Biochemist: The target is NifW, a nitrogenase-stabilizing protein from Gammaproteobacteria, and the binder is a nanobody.

Target sequence: MSFEEEMEDLESAEDFLQYFQLDYVPSVVHVNRLHILQRFHDYLQKAADEMPEHEPAKRAIYSKLLMRAYQDFVESDAQTEKVFKVFAMGELSQTAFVSLSDIKT

Starting nanobody: EVQLVESGGGLVQAGGSLRLFCAASGFTFDTLLDAWLRQAPGKRREWVALILDDGSTIYAKSVKDRFTISRDNAKNTVSLQMNSLKPEDTAIYFCAKIDFDGTTLIWSWGQGTQVTVSS

Predicted starting complex, target first:
């Protein structure tokens, strides 16, 4: 069974982190669960054209990209909270005009 | 840019040993793995051995227990010790490095070194 088939049953960020046996801070993952998974998917999508077909190498790369996705939210947790507060306080219209071109990846 | 240069290839009799070296120079990003691959005449390139950034190693079944990949971070080299060589090991051997620059994967390849095992 390939590791991709093994991952089909995984749902949460915790499931993936535990599958790859990666250390993490539970509170960071709890707060950022969906964002970590989205970032992991984004990294995989960007890496796709250069991803080796060799399963052991692919597994190692997946593990590293997941750890990077998690670490991004260890570092950006305060900035994410700040952006959410700005949207909630009514500055949404300003960021909507600017953010569309800046967010595109 | 990373530049990879292989050395140590040559002609050797079956049952003999050979050690390949891969020297890296230039700028590197976060290296995820170093590897040796090979391509025999008329065959597709295959993975022989890889070493991860945590030092763990993985080998193709055909070379397990005969080949050993190792890395010397101080000298920025990766080597492949090849023992009990067989004619089937005849190939061009390539070292490779996969880095992550924060956005995508970057492959680096050597030009390859010929290993010929005579019967």
């Amino acid at each position: 069974m390939s590791f991709e088939e093994e991952m089909e049953d995984l749902e949460s960020a915790e499931d993936f982190l535990q599958y790859f046996q990666l250390d993490y801070v539970p509170s960071v993952v709890h707060v950022n669960r969906l964002h970590i998974l989205q970032r992991f998917h984004d990294y995989l999508q960007k890496a796709a054209d250069e991803m080796p077909e060799h399963e052991p190498a692919k597994r190692a790369i997946y593990s590293k990209l997941l750890m990077r996705a998690y670490q991004d939210f260890v570092e950006s947790d305060a900035q994410t909270e700040k952006v959410f507060k700005v949207f909630a306080m009514g500055e949404l219209s300003q960021t909507a005009f600017v953010s569309l071109s800046d967010i595109k990846t | 840019e990373v530049q990879l240069v292989e050395s140590g290839g040559g002609l050797v009799q079956a049952g003999g040993s050979l050690r390949l070296f891969c020297a890296a120079s230039g700028f590197t990003f976060d290296t995820l793995l170093d590897a040796w691959l090979r391509q025999a005449p008329g065959k597709r390139r295959e993975w022989v051995a890889l070493i991860l950034d945590d030092g763990s190693t993985i080998y193709a079944k055909s070379v397990k227990d005969r080949f050993t990949i190792s890395r010397d971070n101080a000298k920025n080299t990766v080597s492949l010790q090849m023992n009990s060589l067989k004619p089937e090991d005849t190939a061009i051997y390539f070292c490779a490095k996969i880095d992550f620059d924060g956005t995508t994967l970057i492959w680096s390849w050597g030009q390859g070194t010929q290993v010929t095992v005579s019967s």

Where do they meet?

Structural biologist: On a mostly helical surface, where the target's nonpolar P52, A57, I61 and L65 lie alongside charged E50, K64 and R68. All three nanobody CDR loops touch it, as does framework residue W47. Every structure and binding effect here is computed rather than measured.

Biochemist: Where does the variant with G102K, T103P and L105I belong: stronger binder, weaker binder or no change?

Structural biologist: Weaker binder, by prediction. In CDR3, K102 pairs with target E75 and P103 meets target R39, but I105 lacks leucine's contacts with target E50, M51 and I61. The nanobody shifts, and its W107 loses a hydrogen bond to the target backbone. The starting design stays.

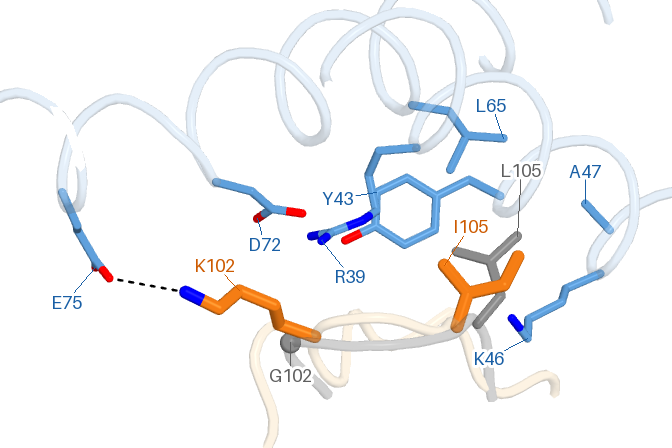
L105I and G102K near target K46, A47, D72 and E75, with the old binder overlaid on the new pose, old side chains gray, new ones orange and target residues blue. Dashes in these pictures mark polar contacts in a single prediction; the text goes by what most predictions agree on, which may be fewer bonds.

Biochemist: Pick the word for binding with L50W: stronger or weaker?

Structural biologist: Weaker, in the model. This CDR2 position trades target A57 for H54 and P56, apparently a poor exchange in this setting.

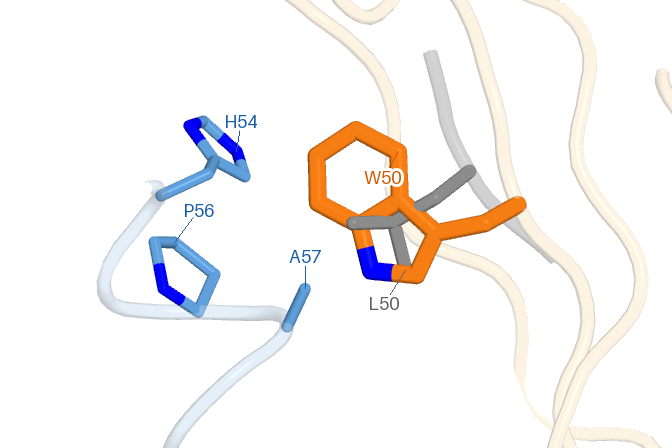
L50W beside target H54, P56 and A57.

Biochemist: Would F29S, D54S and I58N together bind less well than the best design so far?

Structural biologist: No, the variant is predicted to bind better, and all three carry forward. N58 in CDR2 rests against target P56, which isoleucine only grazes. Binder L50 also reaches P56, and F100 gains a backbone hydrogen bond to target R68. Binder positions 29 and 54 make no lasting contact before or after, though no substitution can take sole credit.

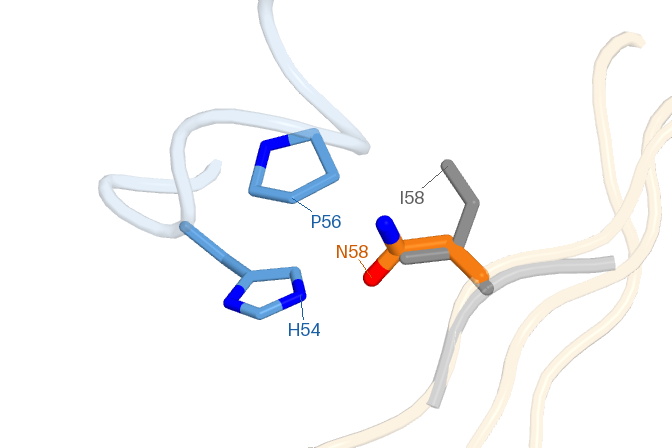
I58N beside target H54 and P56.

Biochemist: Does combining F100V, T104Q and W107D help or hurt?

Structural biologist: It hurts predicted binding badly, leaving no reliable model of the complex. Beforehand, F100 lies against target Y43, L65 and R68, W107 covers target P52, and T104 is peripheral. Stripping aromatic rings from CDR3 plausibly costs much buried surface.

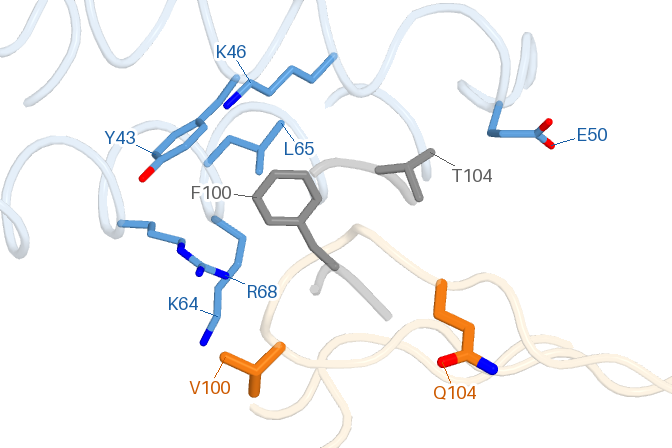
F100V and T104Q overlaid on the earlier pose, near target Y43, K46, L65 and R68.

Biochemist: Assume D30Y, N58Y and G102W go in. Is binding predicted to drop?

Structural biologist: Yes, steeply. Y58 spreads across target P56, A57 and A60, W102 makes a backbone hydrogen bond to target R68, and Y30 stays marginal. But the nanobody moves, separating its L32 from target I61, and its L33 and W47 from target A57. The added bulk may unseat it.

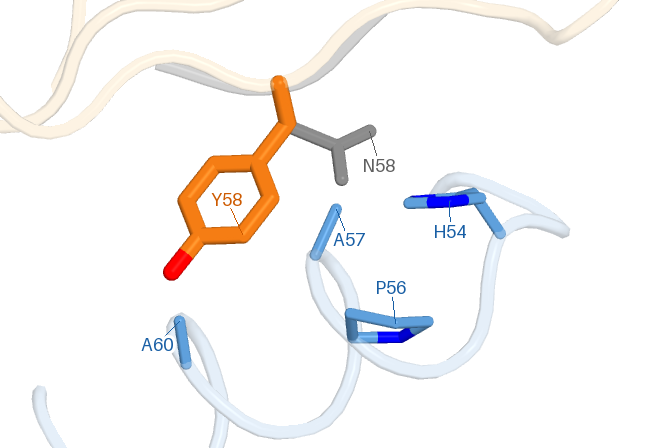
N58Y near target P56, A57 and A60, with the old binder overlaid on the new pose.

Biochemist: Does D53Q enhance binding?

Structural biologist: No, predicted binding is essentially unaltered, so D53 stays. Its salt bridge from CDR2 to target K64 becomes a hydrogen bond, and binder F100 loses its bond to target R68. A neutral polar partner seems adequate for that lysine.

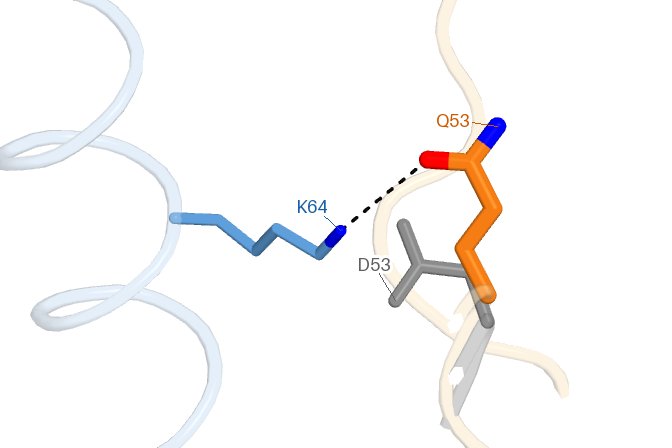
D53Q beside target K64.

Biochemist: Sort F100W with D101A and G102Y: stronger, weaker or unchanged?

Structural biologist: Weaker, as computed. W100 keeps target Y43 and L65 but loses phenylalanine's packing and hydrogen bond with R68. Neither A101 nor Y102 settles against the target, so the larger CDR3 rings seem to offer little in return.

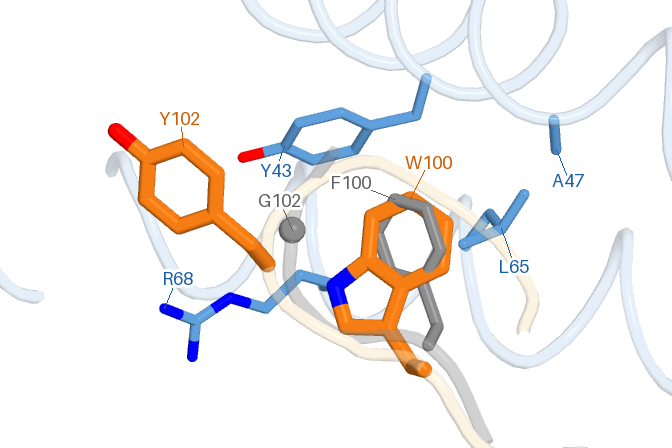
F100W and G102Y near target Y43, L65 and R68.

Biochemist: Which word fits L32P with D53A, stronger or weaker?

Structural biologist: Much weaker in the prediction, with no dependable placement. L32 in CDR1 normally leans on target I61 and K64, while D53 pairs with that lysine. Alanine cannot supply the charge, and proline may distort the loop.

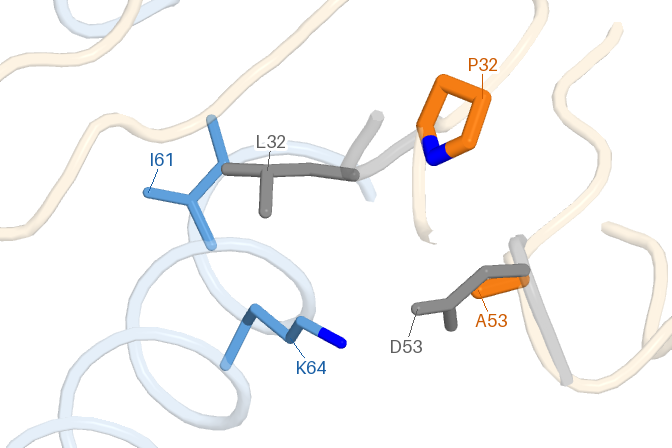
L32P and D53A overlaid on the earlier pose, near target I61 and K64.

Biochemist: Would I98R bind less well than the best design so far?

Structural biologist: Yes, far less well by prediction, and its position on NifW is uncertain. I98 in CDR3 sits against target I61, a nonpolar spot that probably cannot house a long, charged side chain.

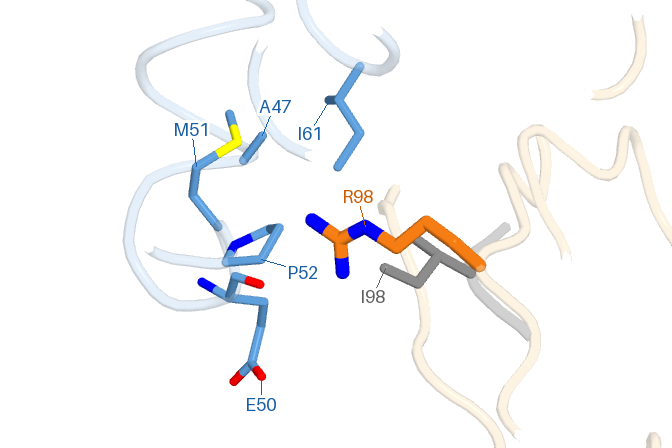
I98R overlaid on the earlier pose, near target M51, P52 and I61.

Biochemist: Does L33Y help or hurt?

Structural biologist: It hurts modelled binding severely, and no convincing complex emerges. L33 in CDR1 touches the small target residue A57, where the surfaces may approach too closely for tyrosine.

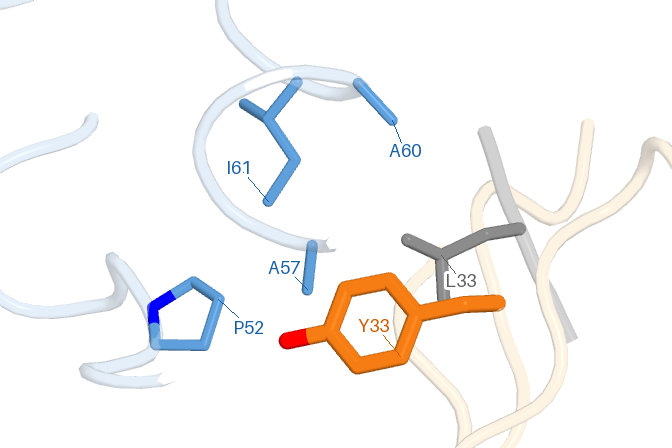
L33Y near target A57, A60 and I61.

Biochemist: Suppose D53A, T103P and W107Y are introduced. Is binding expected to fall?

Structural biologist: Yes, sharply, with no trustworthy arrangement to inspect. Alanine removes the salt bridge to target K64, and tyrosine may not reproduce tryptophan's fit against target P52 and the E50 backbone. T103 only brushes target K46, and proline's share cannot be separated here.

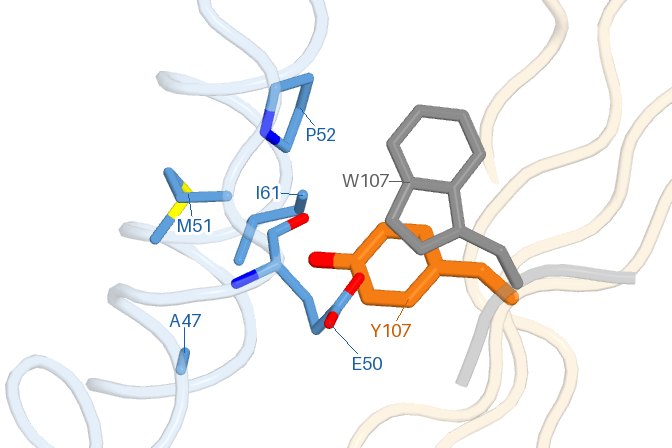
W107Y overlaid on the earlier pose, near target E50 and P52.

Biochemist: Does G102K with T103P enhance binding?

Structural biologist: Yes, it enhances predicted binding, and both carry forward. These CDR3 positions previously skim the surface. Now K102 lies along target Y43 and forms a salt bridge with D72, while P103 meets target Y43 and K46. Binder D53 gains a salt bridge to target R68, although F100 loses its hydrogen bond there and L105 leaves target M51. The pair's earlier setback may therefore reflect L105I, though the surrounding sequence also differs.

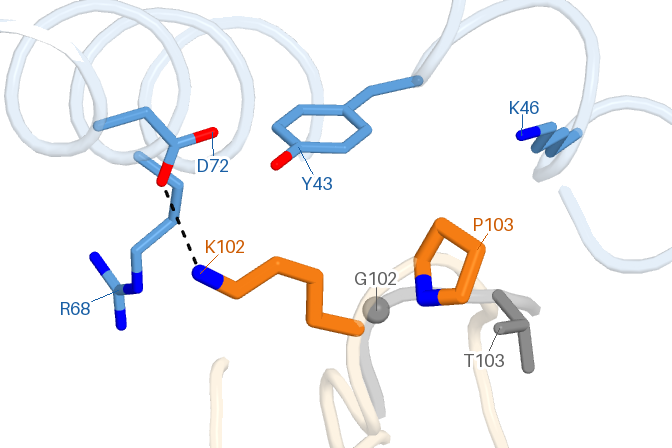
G102K and T103P beside target Y43, K46 and D72.

Biochemist: How would you class L52F with N58S: stronger, weaker or no change?

Structural biologist: Weaker, the model says. In CDR2, F52 meets target A60 just as leucine does, while S58 and binder L50 both loosen from target P56. That lost packing may explain it.

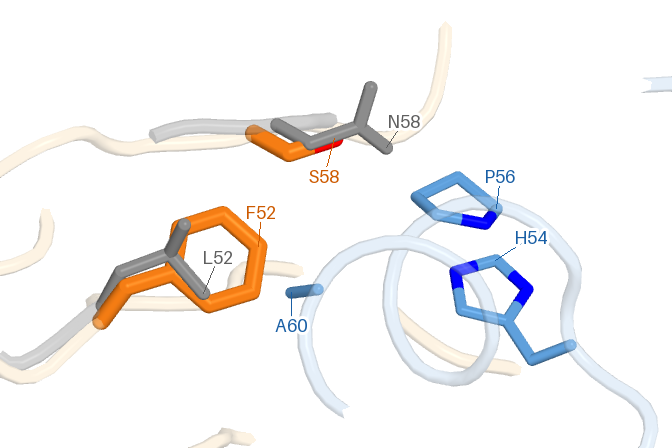
L52F and N58S near target H54, P56 and A60.

Biochemist: Stronger or weaker for I98W?

Structural biologist: Far weaker by prediction, without a credible docking. Tryptophan is largely nonpolar yet fares as poorly as arginine, suggesting that space beside target I61 is limited.

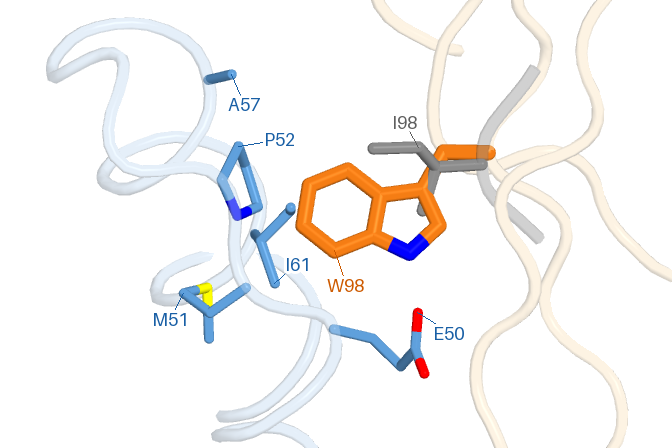
I98W overlaid on the earlier pose, near target P52, A57 and I61.

Biochemist: Would a variant with D53G, K102G and W107F bind less well?

Structural biologist: Yes, it is expected to bind much less well, and its geometry is unresolved. The glycines remove side chains that form salt bridges with target K64, R68 and D72. Phenylalanine also lacks the ring NH that tryptophan can offer target E50's backbone.

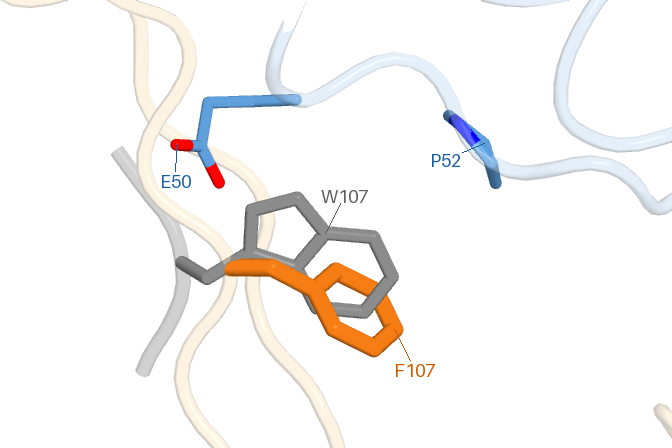
W107F beside target E50 and P52.

Biochemist: On the best design so far, does L50W help or hurt?

Structural biologist: It helps predicted binding and carries forward. W50 meets target H54 and P56, and binder L105 regains target M51, while L33 leaves target A57 and N58 leaves target P56. Tryptophan has the same partners as in the earlier L50W variant, so they don't explain the reversal. The substitutions kept since then presumably change how it is accommodated.

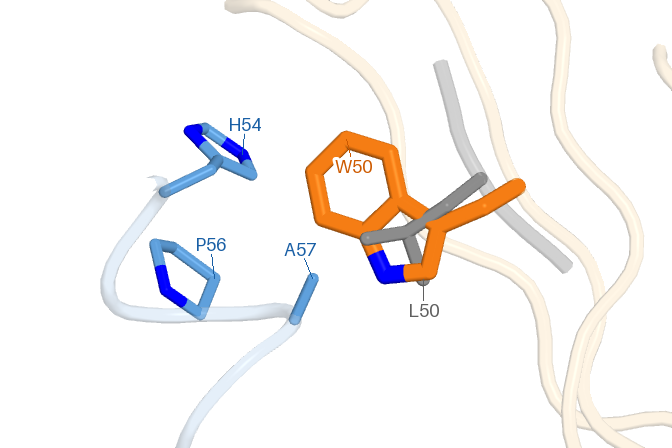
L50W beside target H54, P56 and A57.

Biochemist: Assume F100M and L105F are added. Does predicted binding drop?

Structural biologist: Yes, greatly, and no clear binding mode remains. Methionine replaces the flat ring against target Y43, L65 and R68, while phenylalanine may crowd leucine's niche among target A47, E50, M51 and I61. Either CDR3 substitution could be responsible.

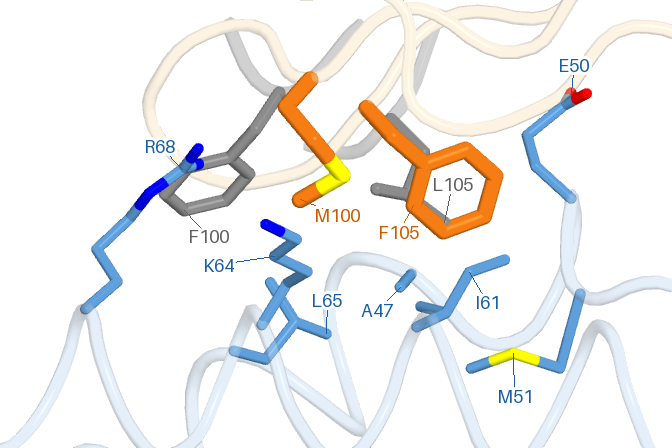
L105F and F100M near target A47, M51, I61 and L65.

Biochemist: Do L32N, L33I and L52W together enhance binding?

Structural biologist: No, they greatly reduce computed binding, and the nanobody cannot be placed reliably. The original leucines together cover target A60, I61 and K64. Added polarity, altered branching or extra bulk could each disturb that fit.

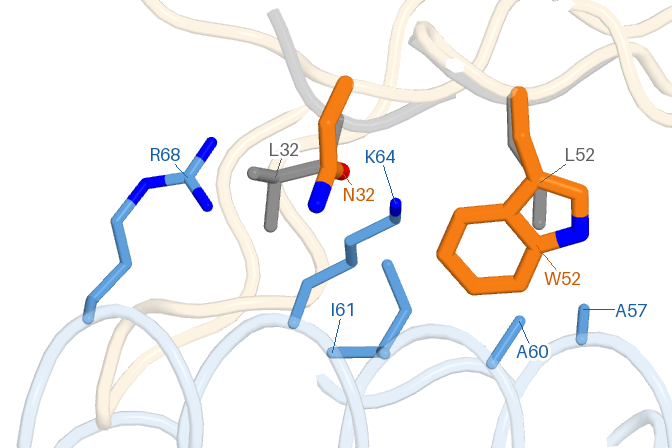
L52W and L32N overlaid on the earlier pose, near target A60, I61 and K64.

Biochemist: Which design comes out best overall?

Structural biologist: The one carrying F29S, L50W, D54S, I58N, G102K and T103P. It is predicted to bind far better than the start, with a confidently modelled interface.

Its sequence: EVQLVESGGGLVQAGGSLRLFCAASGFTSDTLLDAWLRQAPGKRREWVAWILDSGSTNYAKSVKDRFTISRDNAKNTVSLQMNSLKPEDTAIYFCAKIDFDKPTLIWSWGQGTQVTVSS

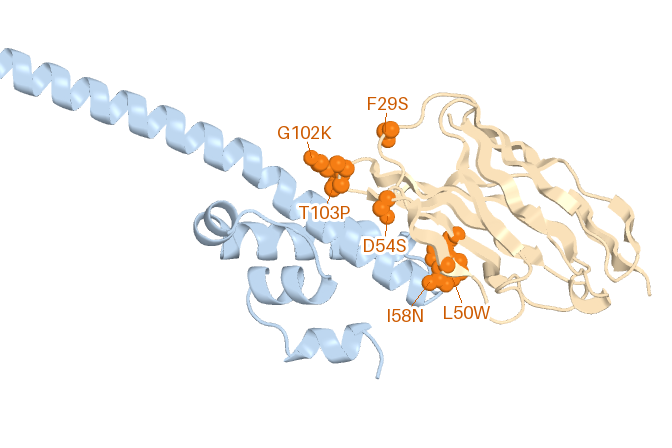
The whole final complex, with the target pale blue, the binder pale orange and side chains that differ from the start as orange spheres.

Biochemist: What does this target want from a binder?

Structural biologist: The predictions favor medium-sized aliphatic side chains around target I61, supplied by binder L32, L33, I98 and L105. They favor particular aromatics alongside: F100 against target Y43, L65 and R68, and W107 on target P52, hydrogen-bonded to the E50 backbone.

At the edges, they favor K102 and P103 as a pair facing target Y43, K46 and D72, and aspartate or glutamine at binder position 53 for target K64. W50 suits target H54 and P56 with the other retained substitutions present, but not in the starting design. The things to avoid appear to be bulk or charge in the aliphatic center, replacing binder F100 or W107, and leaving target K64 without a polar partner.